User: The target is a bacterial PD(D/E)XK endonuclease domain-containing protein.

Target sequence: MEFRDSASYGKRQEYIAVAELLKHNFDVYMTLVDDQGIDCVIRINHTRYLDVQIKARSKQAIPKDWAYYPRLQVPEGRNNHFFILYSEGANSYWTFPSSDIIRLANEQGTNVSMNRTGDNAGKYAIRAAGYSTVNDKCTPFPRFDKYRDENGFALIK

Starting binder sequence: EKVKIYIYKTPTGNFIIKIKYNGKQLIIPLPGNSLEEVKELAKELAEVFRKDGIEAEIEEFEI

The two are predicted to dock like this:
Amino acid sequence: MEFRDSASYGKRQEYIAVAELLKHNFDVYMTLVDDQGIDCVIRINHTRYLDVQIKARSKQAIPKDWAYYPRLQVPEGRNNHFFILYSEGANSYWTFPSSDIIRLANEQGTNVSMNRTGDNAGKYAIRAAGYSTVNDKCTPFPRFDKYRDENGFALIK
Amino acid sequence: EKVKIYIYKTPTGNFIIKIKYNGKQLIIPLPGNSLEEVKELAKELAEVFRKDGIEAEIEEFEI
């Protein structure tokens, strides 16, 4: 099995991320129609549901892009929307509340930015890890450790 | 505490993966995927659990 196009890889990683959520005992529901960029919904209780978008980067991408997530459409004014980002190269998940992405983009030096011009104006980008050509290693940035793996999953409430 | 992963082949030749864990279940329809691709995904799903020491079983069925 040698073929792995980016669309097929992304969908498979959605299933893998949903299985991670199941392992953490979340009540997770996959969407059947992907017209809003919501890949799954997490039910916290009968009045609180969380919209989740999942993004994944494979090692088939160039190494500097293994934990770079461009062109994110981040909804404003939501306390119930999250991005789950997976990097095969960093072997890490990050869970970002969408409000945190917006806040970090407004702070200097955070590795989170918003495009101000062009076709991607208003879209966000996150670089969650750095790639070292010397060490051939993709290392999560410590500033995002509160979003990483178990710390990040704990934010889903 | 054990995860059970089922691969179902439907009468039309399509596949479904079902995952059962801690009284919950996830159903993944995989229309247009080959058995080989479905088996590969089932192994990746099992590894999600096995990396944390949770026993995983994969079984295949036809409906």
């Amino acid at each position: 099995m040698e073929f792995r196009d980016s669309a097929s890889y992304g969908k498979r990683q959605e299933y893998i991320a949903v299985a991670e959520l199941l392992k953490h005992n979340f009540d997770v529901y996959m969407t059947l129609v992907d017209d809003q960029g919501i890949d799954c919904v997490i039910r916290i209780n009968h009045t609180r549901y969380l919209d989740v978008q999942i993004k994944a980067r494979s090692k088939q991408a160039i190494p500097k892009d293994w934990a770079y997530y461009p062109r994110l459409q981040v909804p404003e004014g939501r306390n119930n929307h999250f991005f789950i980002l997976y990097s095969e190269g960093a072997n890490s998940y990050w869970t970002f509340p969408s409000s945190d992405i917006i806040r970090l983009a407004n702070e200097q030096g955070t590795n989170v930015s918003m495009n101000r011009t062009g076709d991607n104006a208003g879209k966000y980008a996150i670089r969650a890890a750095g790639y070292s050509t010397v060490n051939d290693k993709c290392t999560p940035f410590p500033r995002f450790d509160k979003y990483r793996d178990e710390n990040g999953f704990a934010l889903i409430k | 505490e054990k995860v059970k992963i089922y691969i179902y082949k439907t009468p039309t030749g399509n596949f479904i993966i079902k995952i059962k864990y801690n009284g919950k279940q996830l159903i993944i329809p995989l229309p247009g995927n080959s058995l080989e691709e479905v088996k590969e995904l089932a192994k990746e799903l099992a590894e999600v659990f096995r990396k944390d020491g949770i026993e995983a079983e994969i079984e295949e069925f036809e409906i």

Expert: Every structure and effect described here comes from computational prediction, and none is measured.

User: The starting binder is our reference. Its helix residue Leu41 grazes the target's Arg12, Tyr15 and Ile16. Is Leu41Tyr predicted to enhance affinity, be neutral or be detrimental?

Expert: Detrimental. Tyrosine rests against Arg12 and Ile16 and hydrogen-bonds to the Arg12 backbone, but the binder's Leu26 loses the target's Met30. Making room for the ring may cost more than its contacts return.

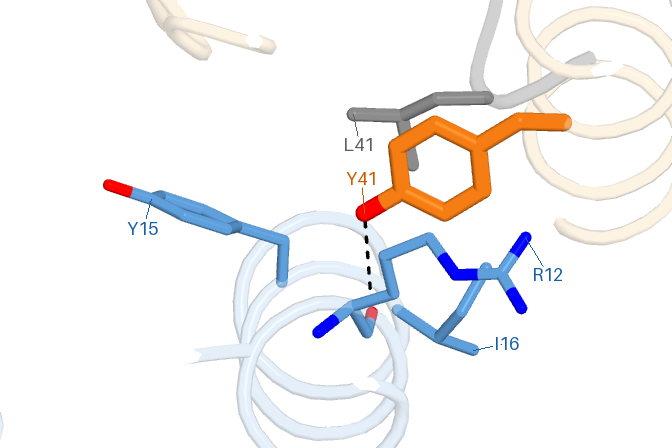
Leu41Tyr beside target Arg12, Tyr15 and Ile16, with the old side chain gray, the new one orange and target residues blue. Only one of the repeated predictions is pictured each time, with dashes for its possible hydrogen bonds; the text goes by what most predictions agree on, which may be fewer bonds.

User: Phe49, in the same helix, lies against the target's Lys23. True or false: Phe49Gln changes predicted binding very little.

Expert: False; it deteriorates sharply. Glutamine keeps that contact and adds a hydrogen bond to Lys23, but the binder shifts, and its Val48 leaves the target's Ala19 and Glu20. The aromatic ring probably helps seat the helix.

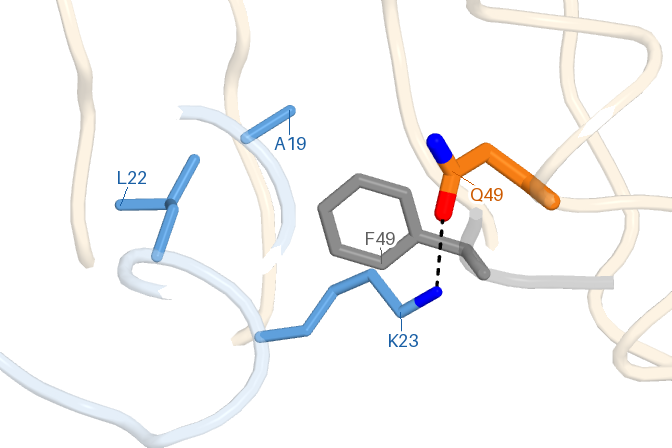
Phe49Gln with target Ala19, Leu22 and Lys23.

User: Tyr21, on the binder's second strand, covers the target's Leu22 and Lys23. Is predicted binding up, down or flat after Tyr21Asp?

Expert: Down, by a lot. Aspartate retains only Leu22, and the binder's Asn22 loses its hydrogen bond to the target's Asn25. A negative charge might seem to suit Lys23, but this short side chain forms no salt bridge and likely leaves nonpolar surface uncovered.

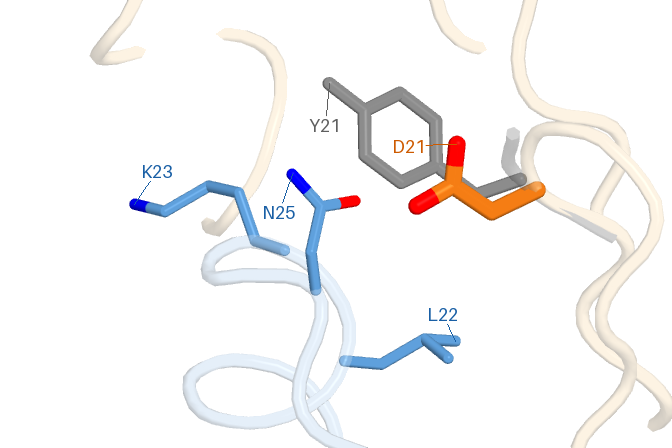
Tyr21Asp with target Leu22, Lys23 and Asn25.

User: The binder's helix residue Glu37 has no consistent contact with the target. How would you classify the predicted effect of Glu37Lys?

Expert: Neutral, so the reference stays. Lysine only brushes the target's Arg12, probably too loosely for the charge reversal to matter.

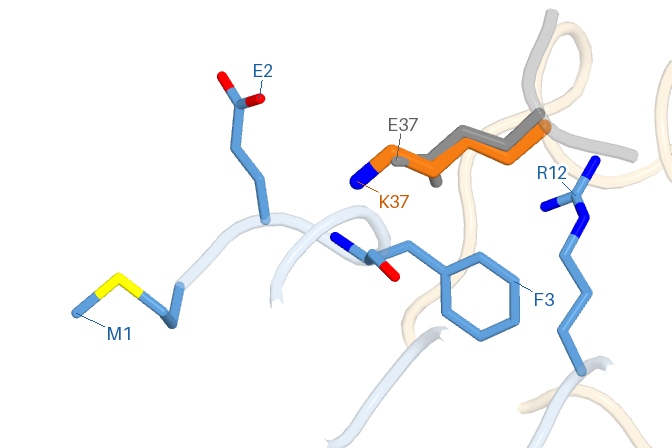
Glu37Lys with target Met1, Glu2, Phe3 and Arg12.

User: Lys4, on the binder's first strand, also lacks a lasting target contact. Is it true that Lys4Asp leaves modelled binding much as it is?

Expert: True. Aspartate finds no partner either, presumably because this position is too far from the interface. The change is not kept.

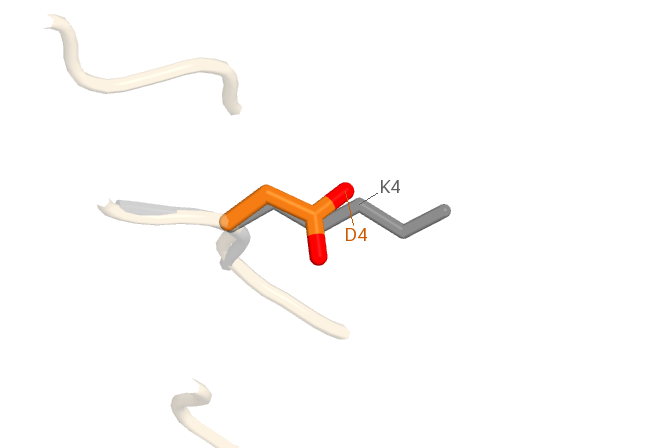
Lys4Asp, with no target residue near enough to draw.

User: Back to Leu41 and its light contact with the target's Arg12, Tyr15 and Ile16. Does Leu41Val send predicted binding up, down or nowhere?

Expert: Down. Valine only skims the target's Phe3 and Arg12. It is shorter and branches near the backbone, which helices tend to disfavor. Since tyrosine also loses ground, leucine's intermediate size seems the best fit of the three.

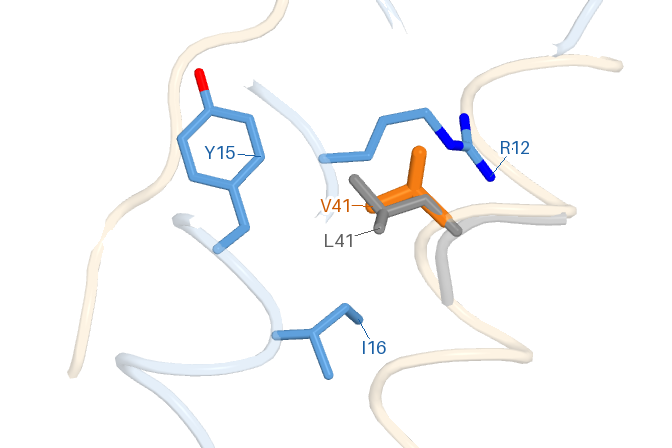
Leu41Val with target Arg12, Tyr15 and Ile16.

User: Ile19, on the binder's second strand, sits against the target's Leu22. Is the predicted effect of Ile19Met enhancing, neutral or detrimental?

Expert: Enhancing, and this design becomes the reference. Methionine reaches the target's Ala19 as well as Leu22. The binder's Leu45 now meets the target's Tyr15, and Phe49 meets Leu22, though Lys24 and Leu26 give up some contact. A longer, flexible nonpolar chain probably fills this space better.

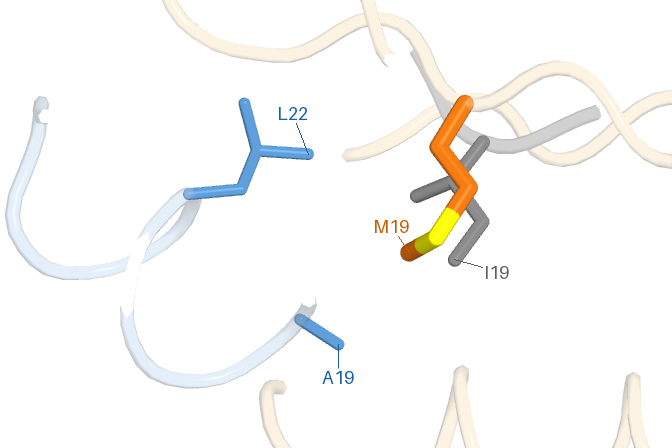
Ile19Met with target Ala19 and Leu22.

User: Ile28, on the binder's third strand, touches the target's Tyr15 and Met30. True or false: against the new reference, Ile28Asp makes little difference to predicted binding.

Expert: False; it falls steeply. Aspartate stays against Tyr15 and hydrogen-bonds to it, but loses Met30. That bond is unlikely to repay the cost of pulling a charge out of water into a hydrophobic patch.

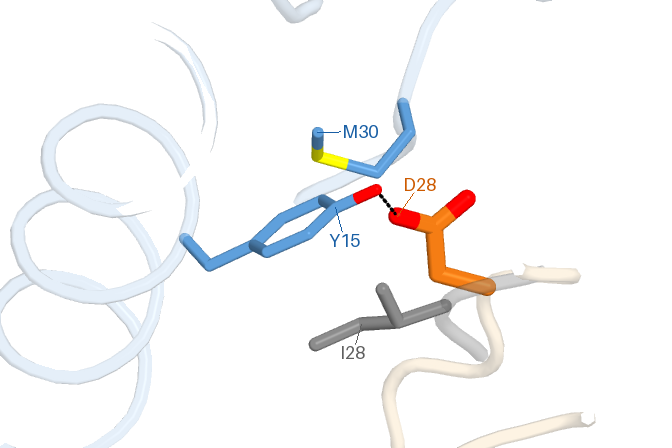
Ile28Asp with target Tyr15 and Met30.

User: The binder's Met19 now spans the target's Ala19 and Leu22. Up, down or flat: predicted binding after Met19Gln?

Expert: Far down. Glutamine makes only faint contact with either, and the contacts that Leu45 and Phe49 gained alongside methionine disappear. The two side chains are similar in length, so the polar amide is the likely problem on this greasy surface.

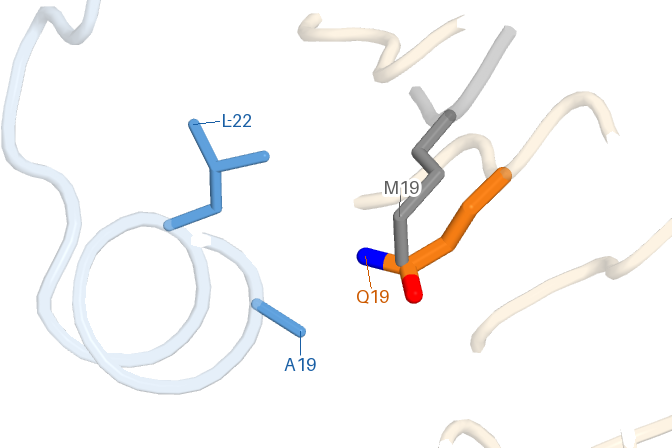
Met19Gln with target Ala19 and Leu22.

User: Ile54, in a binder loop, leans on the target's Lys23. Where does the prediction place Ile54Gln: enhancing, neutral or detrimental?

Expert: Detrimental. Glutamine hardly reaches Lys23, and the binder's Met19 loses the target's Leu22. Lysine has a long hydrocarbon stem beneath its charge, and isoleucine is probably the better partner for it.

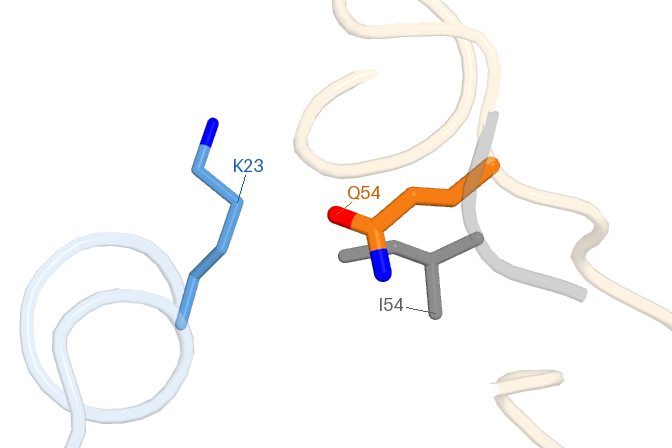
Ile54Gln with target Lys23.

User: Gln25, on the binder's third strand, just grazes the target's Val28. True or false: Gln25Phe has almost no effect on computed binding.

Expert: False; it weakens. Phenylalanine makes the same marginal contact with Val28, and nothing else at the interface changes. The contacts do not explain this loss.

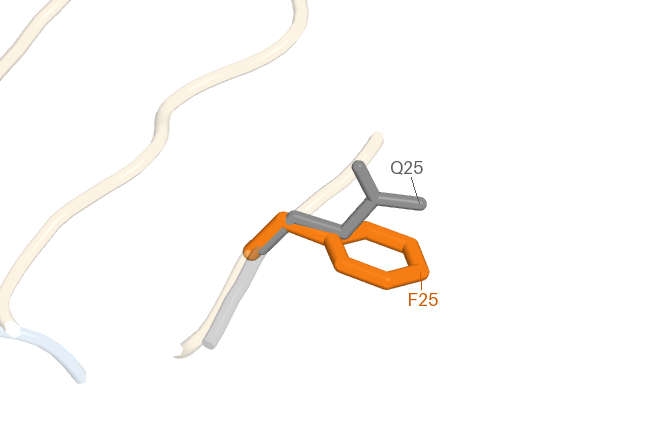
Gln25Phe, with no target residue close enough to be shown.

User: The binder's helix residue Glu44 forms a salt bridge with the target's Arg12. Which way does predicted binding go after Glu44Lys, if it moves at all?

Expert: Down. Lysine hydrogen-bonds to the target's Tyr9 and Gln13, touches Ile16 and pairs with Glu88. However, the Arg12 bridge is gone, and the binder's Leu30 and Leu45 come away from the target's Tyr15. The new polar contacts apparently fail to offset those losses.

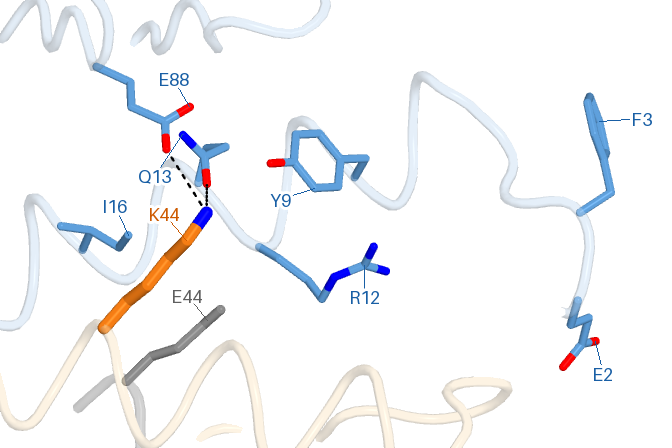
Glu44Lys with target Arg12 and nearby residues including Tyr9, Gln13, Ile16 and Glu88.

User: In the reference, Phe49 contacts the target's Leu22 and Lys23. How does Phe49Tyr rate for predicted affinity?

Expert: Neutral, and it is not carried forward. Tyrosine stays against Lys23 and hydrogen-bonds to the target backbone at Ala19 and Lys23, while losing Leu22. Together with the glutamine result, this suggests that the ring matters here and added hydrogen bonds offer little.

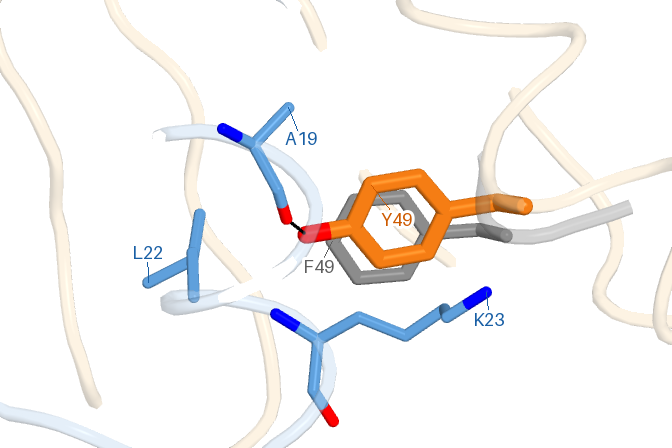
Phe49Tyr with target Ala19, Leu22 and Lys23.

User: Consider Met19 again, resting on the target's Ala19 and Leu22. Is it true that Met19Trp leaves predicted binding nearly unchanged?

Expert: No; it deteriorates greatly. Tryptophan touches both residues, but the binder's Tyr21 loses the target's Leu22, and Leu45 loses Tyr15. The rigid double ring probably crowds its neighbors, so this site seems to need a slim side chain as well as a nonpolar one.

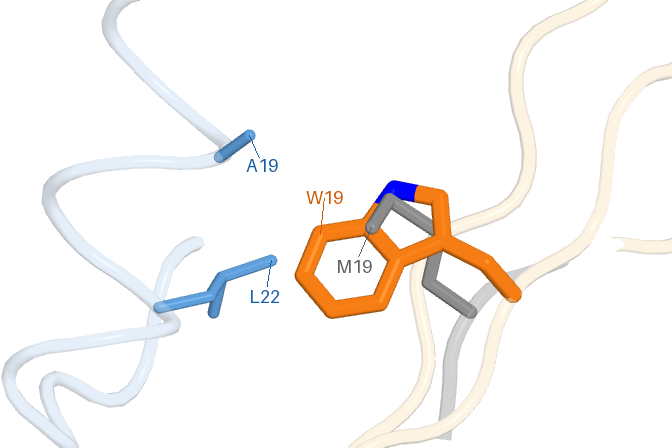
Met19Trp with target Ala19 and Leu22.

User: Leu45, in the binder's helix, nestles against the target's Tyr15 and Ile16. Is modelled binding up, down or flat with Leu45Tyr?

Expert: Down, heavily. Tyrosine keeps both partners, while the binder's Leu41 loses Tyr15. That modest rearrangement hardly explains so large a drop, though the ring and its hydroxyl may fit poorly between the two helices.

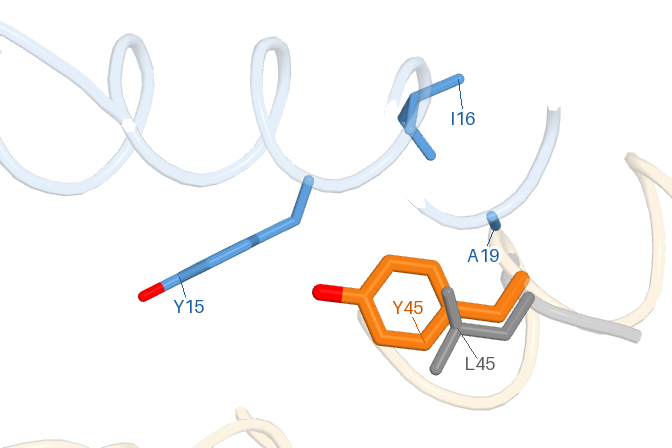
Leu45Tyr with target Tyr15, Ile16 and Ala19.

User: Returning to Ile28, which meets the target's Tyr15 and Met30, is Ile28Trp expected to enhance affinity, leave it alone or harm it?

Expert: Harm it. Tryptophan keeps both contacts and adds the target's Val18, so lost contact is not the cause. It is less damaging than aspartate, plausibly because it remains hydrophobic, but it may be too bulky to sit comfortably.

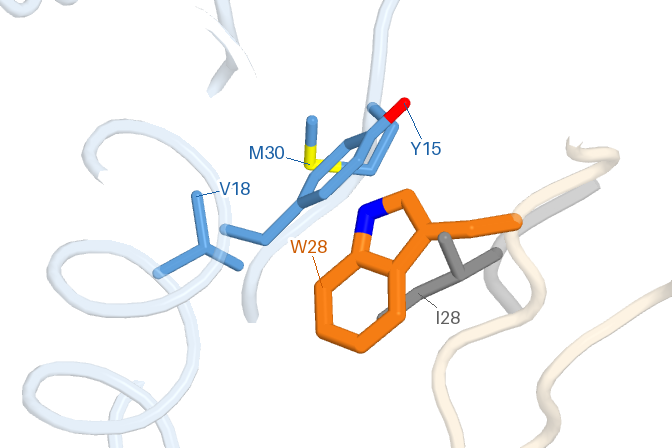
Ile28Trp with target Tyr15, Val18 and Met30.

User: The binder's helix residue Glu40 lightly touches the target's Glu2 and Arg12. True or false: Glu40Tyr changes predicted binding very little.

Expert: True, so the reference stands. Tyrosine lies against the target's Met1, Phe3 and Arg12, yet brings no clear benefit. Contacts near the end of the target chain may be too mobile to add much.

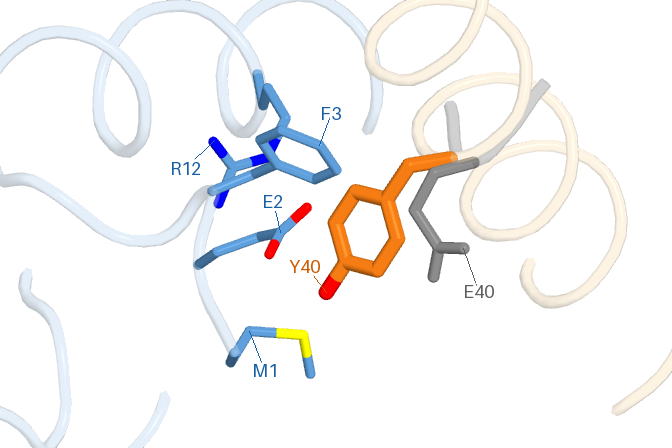
Glu40Tyr with target Met1, Glu2, Phe3 and Arg12.

User: Lys24, on the binder's third strand, runs along the target's Asn25, Phe26 and Asp27, forming a salt bridge with Asp27. Up, down or flat: predicted binding after Lys24Met?

Expert: Sharply down. Methionine touches the target's Leu22 and Asn25 but gives up Phe26 and Asp27. Farther away, the binder's Leu30, Leu41 and Leu45 all lose the target's Tyr15. The charged lysine may anchor this edge and help position the rest.

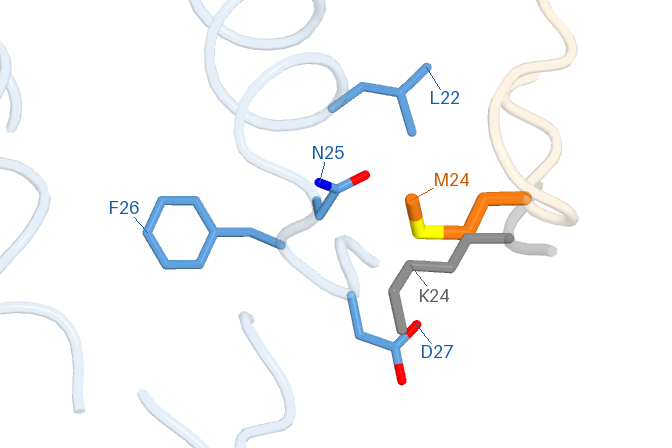
Lys24Met with target Leu22, Asn25, Phe26 and Asp27.

User: Asn33, in a binder loop, makes no regular contact with the target. Is the predicted effect of Asn33Trp enhancing, neutral or detrimental?

Expert: Enhancing, and the change is kept. Tryptophan settles against the target's Phe3, Lys11 and Tyr15. The binder's Leu26 also regains the target's Met30, and Glu44 regains Ile16. The loop probably has room for a large ring, letting it cover aromatic surface and a lysine stem without crowding the center.

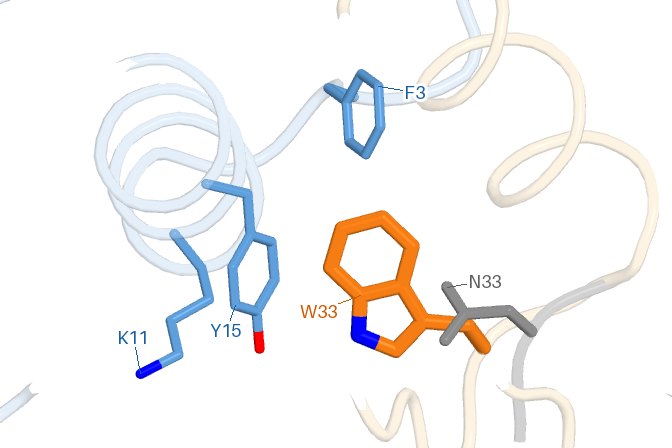
Asn33Trp with target Phe3, Lys11 and Tyr15.

User: Which design comes out best overall?

Expert: The one carrying Ile19Met and Asn33Trp. It is predicted to bind far better than the starting design, and its interface is modelled with confidence.

Final binder sequence: EKVKIYIYKTPTGNFIIKMKYNGKQLIIPLPGWSLEEVKELAKELAEVFRKDGIEAEIEEFEI

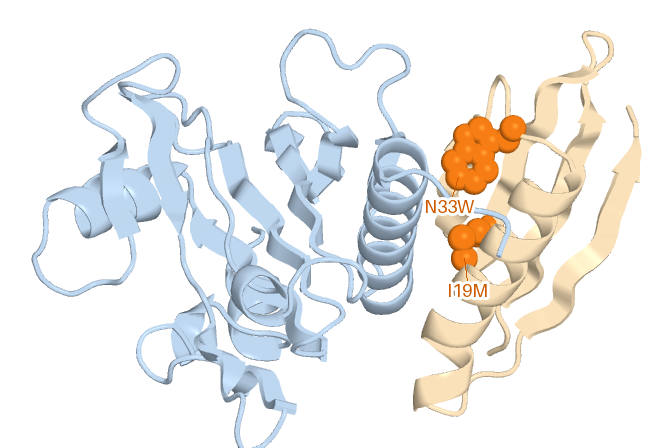
The final complex, with the target pale blue, the binder pale orange and the side chains that differ from the start as orange spheres.

User: What does this target want from a binder?

Expert: The predictions favor closely fitted nonpolar side chains along the target helix that bears Tyr15, Ala19, Leu22 and Lys23. Binder position 19 does best with slim, flexible methionine over Ala19 and Leu22. Around Tyr15, they favor isoleucine at 28 and leucine at 41 and 45, with tryptophan at loop position 33 extending the interface to Phe3 and Lys11. Near Lys23, they favor tyrosine at 21, phenylalanine or tyrosine at 49 and isoleucine at 54.

At the edges, the preferred charges complement the target's, with binder Lys24 beside Asp27 and binder Glu44 paired with Arg12. Binder positions 4, 37 and 40 tolerate the changes tried.

The predictions argue against removing or reversing those edge charges, against small polar or charged replacements at 19, 21, 28, 49 and 54, and against large rings at 19, 28, 41 and 45. Extra hydrogen bonds or contacts alone are not enough, and added bulk seems to pay only where there is room and useful surface to cover.